Q: The target is a periplasmic heavy metal sensor from a Balneolaceae bacterium, with this sequence: MKRIAKTSLIVLLAALFSTQIFAQKRGNDDRRGDRNRPDRDRIQLLMNIPAEVRSDIHVSVFDEYLSLTDAQKKELIAVDQTFNTKMSEVRDEKVNRRKKGGMMKDLRDEHQQAIHKVLTKDQYSVYLEKREDIRYDIRQRLMAYSKEEG

The starting binder is this nanobody: QVQLQESGGGLVQAGGSLRLSCAASGRTRSVLTYGWFRQAPGKEREFVAAISRIFGDTKYVDSVKGRFTISRDNSKNTVYLEMNSLKPEDTAVYYCGAKKGILFLLGSEDDYDYWGQGTQVTVSS

Structure prediction before any mutation:
């Protein structure tokens, strides 16, 4: 059993499809130099997007970079649906904040492992190389959708 | 709740061009993807091209890449298919489709919620 070392960049992608951003009330602007708009307001706007639309955007951007099959697209949609459902259940748990944070981290790790299983080895290599570009493109599409649909 | 009306079909010689239009009406804000499909006699309906209403990104079947261009004019709720360098094998009834999702699925017309009546394109040799 080896360590499951995952980076914070992977957590960011999962957060776009996770309810832990909703519970993260501490993410205000104590960080320096980031003054155009509070991170909290931006995060709230993106989380108002319906989960199925967020997943469609996630998977469509993956397809642009990774050339997914139709079967892979459907599998990733189901992976996202499972993650969103389980995360909603954890949010509703009546446990202390530290325990809830641990449960959410475990779900994010499971989600990343499930995504990895859908991809071929070659696709996963491209994903690792392009993950910052993929995250940026997903964010831009989420912002564009929110602007158009209000 | 969305109605689609194709136009612009006809008879054209090989090497020629046609532009198809698809006018959408009704609850068009619910549509996130428009697509063109075609059906030749005795064959199943096949994907030709799709465009995202909001993002403007496109997808094409390999056999039409470089010859066909899909575009949209959201102010008119209209989608176009510019067809150039037409070949006899492009002969088909062309259908406009619309759906609420964003994902481009190449192998499934079942993913689309609304369809027009079709317009005939005939390419003579």

How does it sit?

A: Numbering each chain sequentially, binder CDR3 residues 102 to 106 lie along the target's helical surface from Asp56 to Ile77. CDR1 and CDR2 reach the target's Ile57 and its stretch from Arg141 to Glu149. All structures and binding outcomes here are computed, and none has been measured.

Q: The first candidate is p.Arg29Tyr in CDR1, where the arginine grazes target Glu148 and Glu149. Does it attach better in the model?

A: No, it is predicted to attach far less well, with no reliable placement. Positive charge near those glutamates may matter despite the light contact.

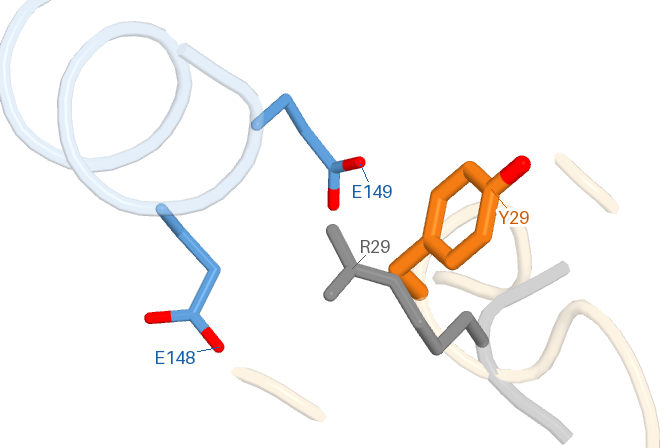
Close-up of p.Arg29Tyr by target Glu148 and Glu149, with the old side chain gray, the new one orange and target residues blue. In every panel, a dashed line is a polar contact in that particular model; the description keeps to bonds found in a majority of the models.

Q: Take p.Arg53Tyr, p.Phe55Val and p.Leu106Gly. Binder Arg53 forms salt bridges with target Glu148 and Glu149, Phe55 rests against target Ile57, Arg141 and Ala144, and Leu106's backbone hydrogen-bonds to target Asp70. Does this retain, exceed or fall short of the incumbent's predicted binding?

A: It falls far short, and its position is uncertain. Lost charge, lost bulk or a floppier CDR3 could each contribute.

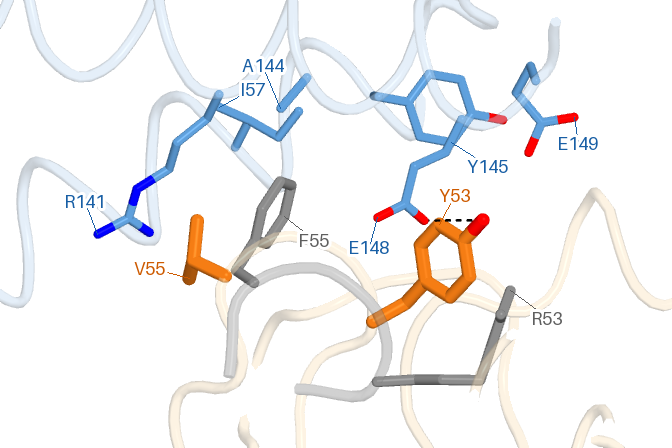
p.Phe55Val and p.Arg53Tyr with target Ile57, Arg141, Glu148 and Glu149.

Q: Does p.Phe55Arg, replacing that CDR2 ring against target Ile57, Arg141 and Ala144, strengthen or weaken the modelled complex?

A: It weakens it greatly, leaving no dependable pose. Arginine probably suits neither the nonpolar patch nor the positive Arg141.

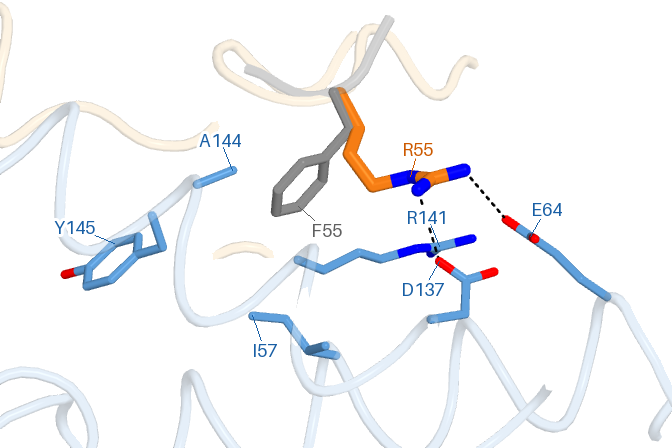
p.Phe55Arg with target Ile57, Arg141 and Ala144.

Q: CDR2's Ile54 leans on target Tyr145 and Glu148. Is predicted binding stronger or weaker with p.Ile54Gly?

A: Much weaker, with no settled arrangement. Glycine offers nothing to cover the tyrosine ring and may loosen the loop.

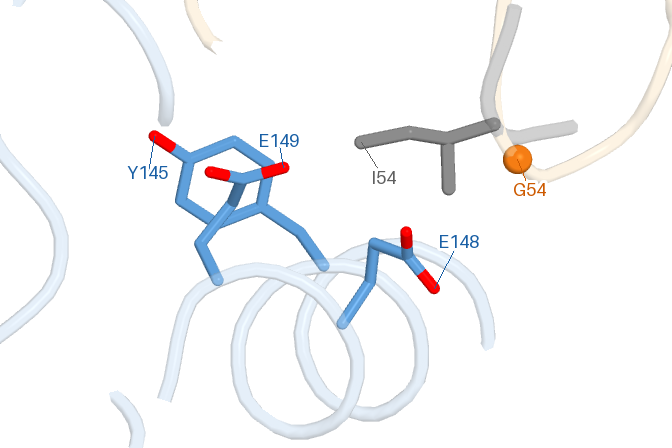
p.Ile54Gly laid onto the incumbent's pose, by target Tyr145 and Glu148.

Q: CDR3's Gly107 makes no consistent target contact. Is p.Gly107Asn predicted to strengthen or weaken binding?

A: It is predicted to weaken it sharply, and cannot be placed confidently. No lost contact explains this, though asparagine may fit the loop poorly.

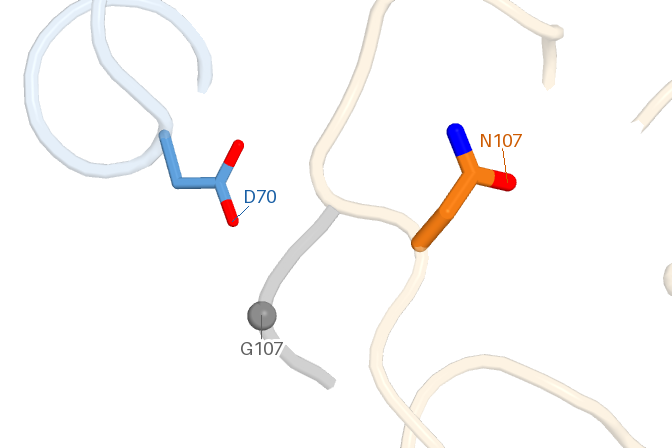
p.Gly107Asn laid onto the incumbent's pose, near target Asp70.

Q: CDR1's Leu32 touches target Tyr145. Does p.Leu32Tyr leave predicted binding increased, decreased or unchanged?

A: Greatly decreased, with no trustworthy pose. The larger, more polar side chain may crowd this spot.

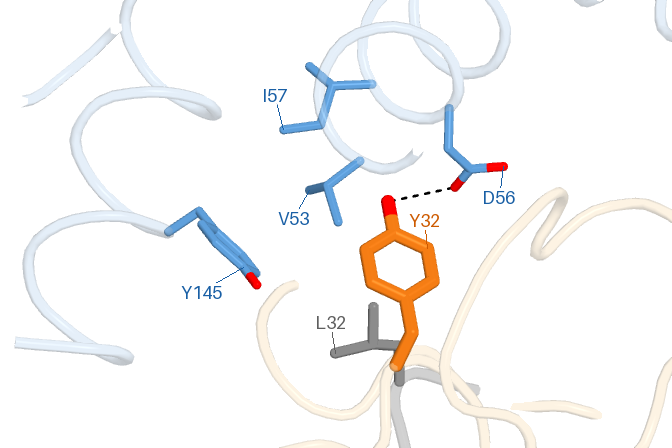
p.Leu32Tyr with target Val53, Asp56, Ile57 and Tyr145.

Q: Consider p.Arg29Ile, p.Leu105Val and p.Ser108Thr. Arg29 skims target Glu148 and Glu149, Leu105 lies against target Asp70 and Lys73, and Ser108 has no stable contact. Does the modelled binder attach better?

A: No, far less well, and its placement is unclear. Losing Arg29's charge may hurt again, but the edits cannot be separated.

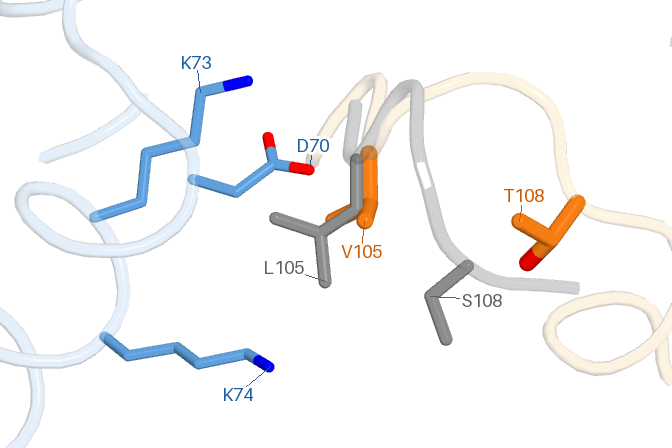
p.Leu105Val and p.Ser108Thr with target Asp70, Lys73 and Lys74.

Q: CDR3's Leu103 nestles among target Val59, Ser60, Lys73 and Ile77. Does p.Leu103Ser retain, exceed or fall short of the incumbent's predicted binding?

A: It falls far short, without a convincing pose. Serine is probably too small and polar for this largely hydrophobic hollow.

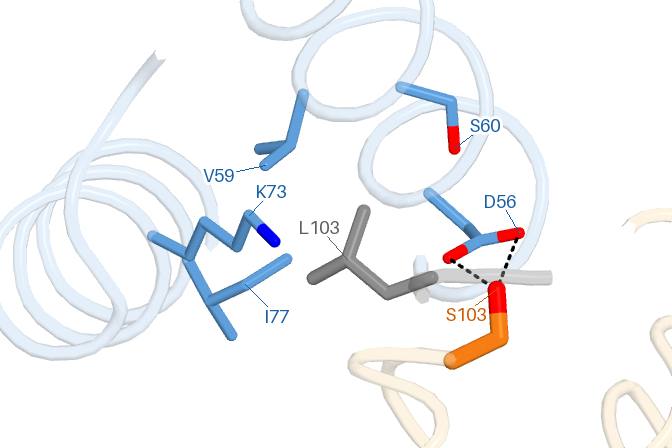
p.Leu103Ser with target Val59, Ser60, Lys73 and Ile77.

Q: Does p.Leu105Lys, replacing the leucine against target Asp70 and Lys73, strengthen or weaken the predicted complex?

A: It weakens it greatly, and no clear pose emerges. Lysine could pair with Asp70, but repulsion from target Lys73 and Lys74 may outweigh that.

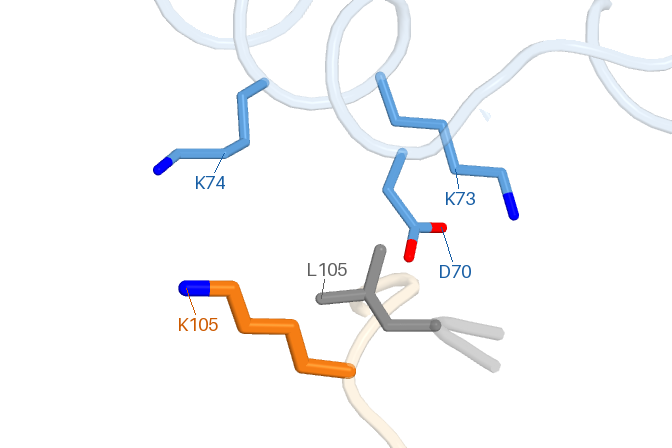
p.Leu105Lys with target Asp70, Lys73 and Lys74.

Q: Now p.Ile102Val, p.Phe104Val and p.Leu106Tyr, all in CDR3. Ile102 touches target Asp56 and Ile57, and the three backbones hydrogen-bond to target Asp56, Lys73 and Asp70, respectively. Is predicted binding stronger or weaker?

A: Stronger, so all three enter the incumbent. Val102 keeps its Asp56 contacts but leaves Ile57. Val104 keeps its backbone bond and now fits against target Asp56, Val59, Ser60 and Lys73. Tyr106 loses the Asp70 bond and only brushes Lys73. The loop may seat better around a compact valine, but no single edit can be credited.

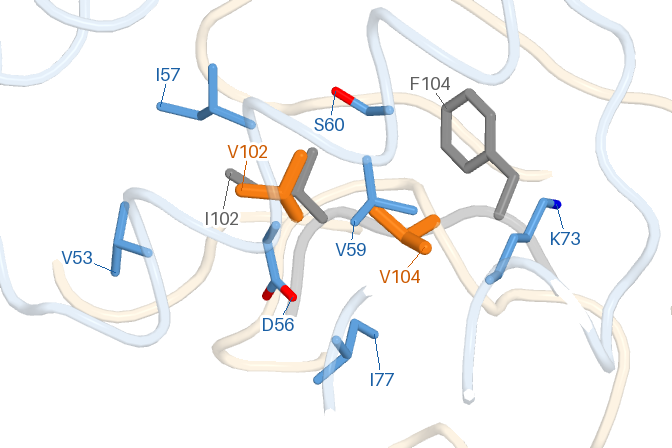
p.Ile102Val and p.Phe104Val with target Asp56, Ile57, Val59, Ser60 and Lys73.

Q: Next come p.Gly101Ser, p.Val104Pro and p.Tyr106Ser. Gly101 grazes target Asp56, Val104 has the packing and backbone bond just described, and Tyr106 brushes target Lys73. Are they predicted to strengthen or weaken binding?

A: To weaken it severely, with the pose unresolved. Proline restricts the backbone and lacks its amide hydrogen, which could distort CDR3, though the other edits may contribute.

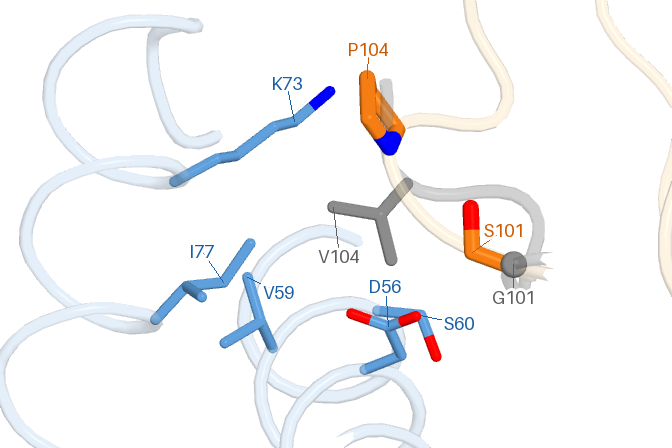
p.Val104Pro and p.Gly101Ser laid onto the incumbent's pose, by target Asp56, Val59 and Lys73.

Q: Consider p.Arg29Gly, p.Ile54Arg and p.Lys59Asn. Arg29 now hydrogen-bonds to target Glu148's backbone, Ile54 contacts target Ala144, Tyr145 and Glu148, and binder Lys59 just reaches target Asp63. Is predicted binding increased, decreased or unchanged?

A: Greatly decreased, with no reliable placement. Two positive groups near acidic residues and a hydrophobic side chain go together, so the cause is ambiguous.

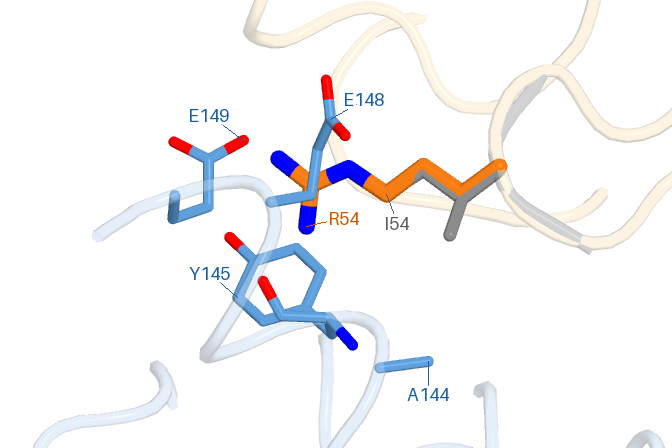
p.Ile54Arg laid onto the incumbent's pose, by target Ala144, Tyr145 and Glu148.

Q: Gly107 still has no regular target partner. After p.Gly107Ser, does the binder attach better in the model?

A: Yes, it is predicted to attach better and becomes the incumbent. Ser107 hydrogen-bonds to target Asp70 through both backbone and side chain, plausibly anchoring the loop. Binder Leu103 gains packing against target Asp56 and Ile57, and Leu105 a backbone bond to target Lys73. Binder Leu32 loses target Tyr145, Arg53 its salt bridge to target Glu149, and Val102 its backbone bond to target Asp56.

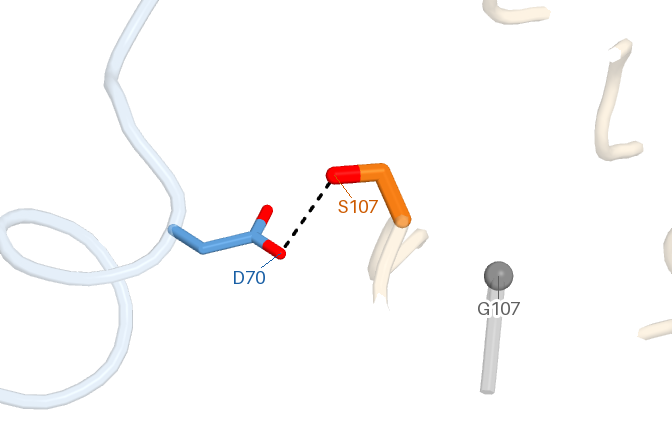
p.Gly107Ser with target Asp70.

Q: Take p.Arg53Lys, p.Tyr106Leu and p.Ser107Asn. Binder Arg53 now lacks a steady contact, Tyr106 lies against target Asp70, Lys73 and Lys74, and Ser107 bonds to Asp70. Does this retain, exceed or fall short of the incumbent's predicted binding?

A: It falls far short, with no credible pose. Replacing both tyrosine and serine may undo the hold around Asp70, though no edit is isolated here.

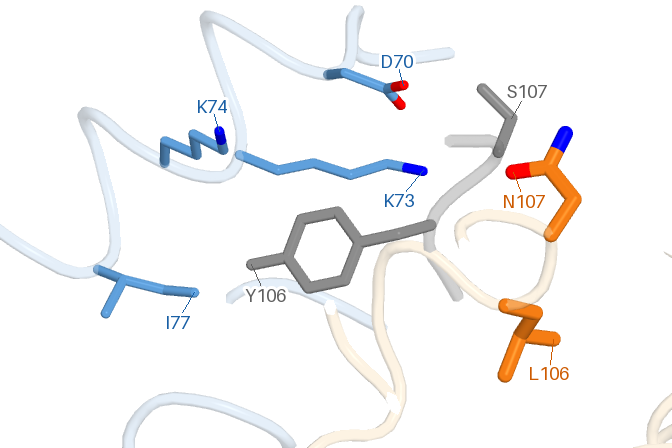
p.Tyr106Leu and p.Ser107Asn with target Asp70, Lys73 and Lys74.

Q: Does p.Ser107Asp, replacing the serine bonded to target Asp70, strengthen or weaken the modelled complex?

A: It weakens it greatly. The hydrogen bonds give way to two neighboring negative charges, which probably repel. Binder Lys59 loses its salt bridge to target Asp63, and Leu103 its hold on target Asp56. Added packing by binder Leu32, Val102 and Val104 does not compensate.

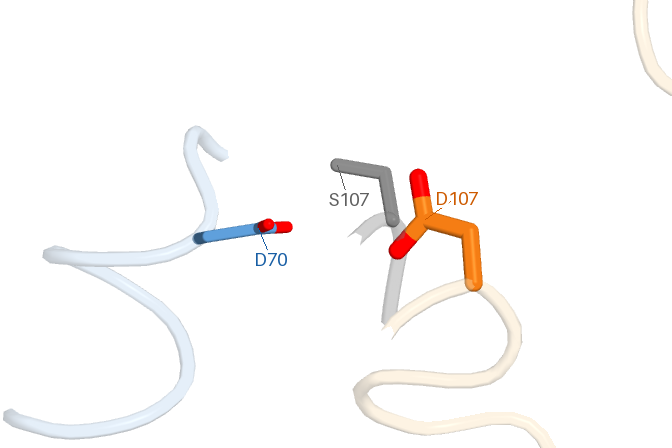
p.Ser107Asp with target Asp70.

Q: With p.Ser107Asn alone, changing the same partner of target Asp70, is predicted binding stronger or weaker?

A: Weaker, though less drastically than with aspartate. Asn107 hardly reaches Asp70, and binder Leu103 loses target Ile57. The longer amide seems unable to match serine's geometry. This milder drop suggests that p.Arg53Lys, p.Tyr106Leu or both added to the earlier triple edit's loss.

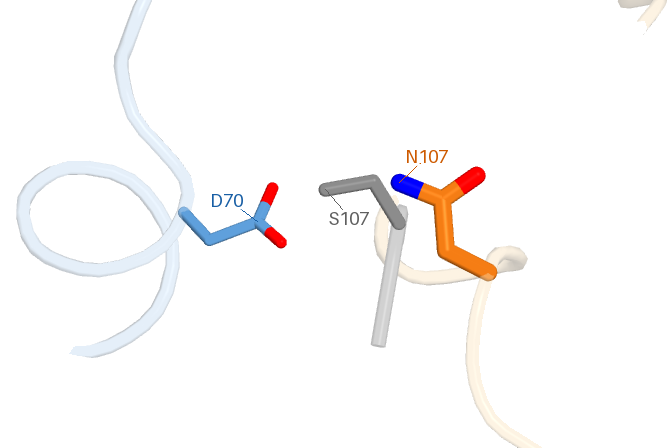
p.Ser107Asn with target Asp70.

Q: Which design is best overall?

A: The one carrying p.Ile102Val, p.Phe104Val, p.Leu106Tyr and p.Gly107Ser. It has a confidently modelled interface and is predicted to bind far better than the start.

Its sequence is: QVQLQESGGGLVQAGGSLRLSCAASGRTRSVLTYGWFRQAPGKEREFVAAISRIFGDTKYVDSVKGRFTISRDNSKNTVYLEMNSLKPEDTAVYYCGAKKGVLVLYSSEDDYDYWGQGTQVTVSS

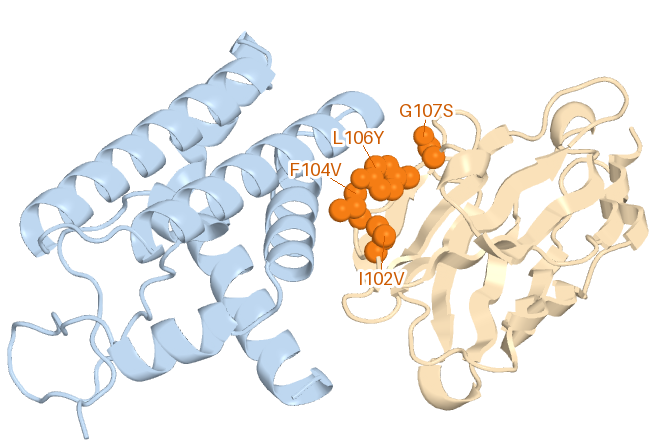
The whole final complex, with the target pale blue, the binder pale orange and side chains that differ from the start as orange spheres.

Q: What does this target want from a binder?

A: The predictions favor a closely fitted, largely hydrophobic CDR3. Leu103 covers target Asp56 and Ile57, and Val104 meets target Asp56, Val59 and Lys73. Leu105's backbone bonds to target Lys73, while Tyr106 spans target Asp70 to Lys74. Val104 and Tyr106 arrived together with Val102, so their separate worth is uncertain. The clearest preference is a small hydroxyl at binder position 107 to bond with target Asp70.

In CDR2, they favor hydrophobic bulk, with Ile54 on target Tyr145 and Phe55 on target Ile57 and Arg141. Salt bridges join binder Asp57, Lys59 and Asp111 to target Arg141, Asp63 and Lys74, respectively, though none is tested alone.

They disfavor binder edits that remove Arg29, put tyrosine at 32, strip the side chain from 54 or place a small polar residue at 103. Positive charge at 55 or 105, and aspartate or asparagine at 107, are also best avoided.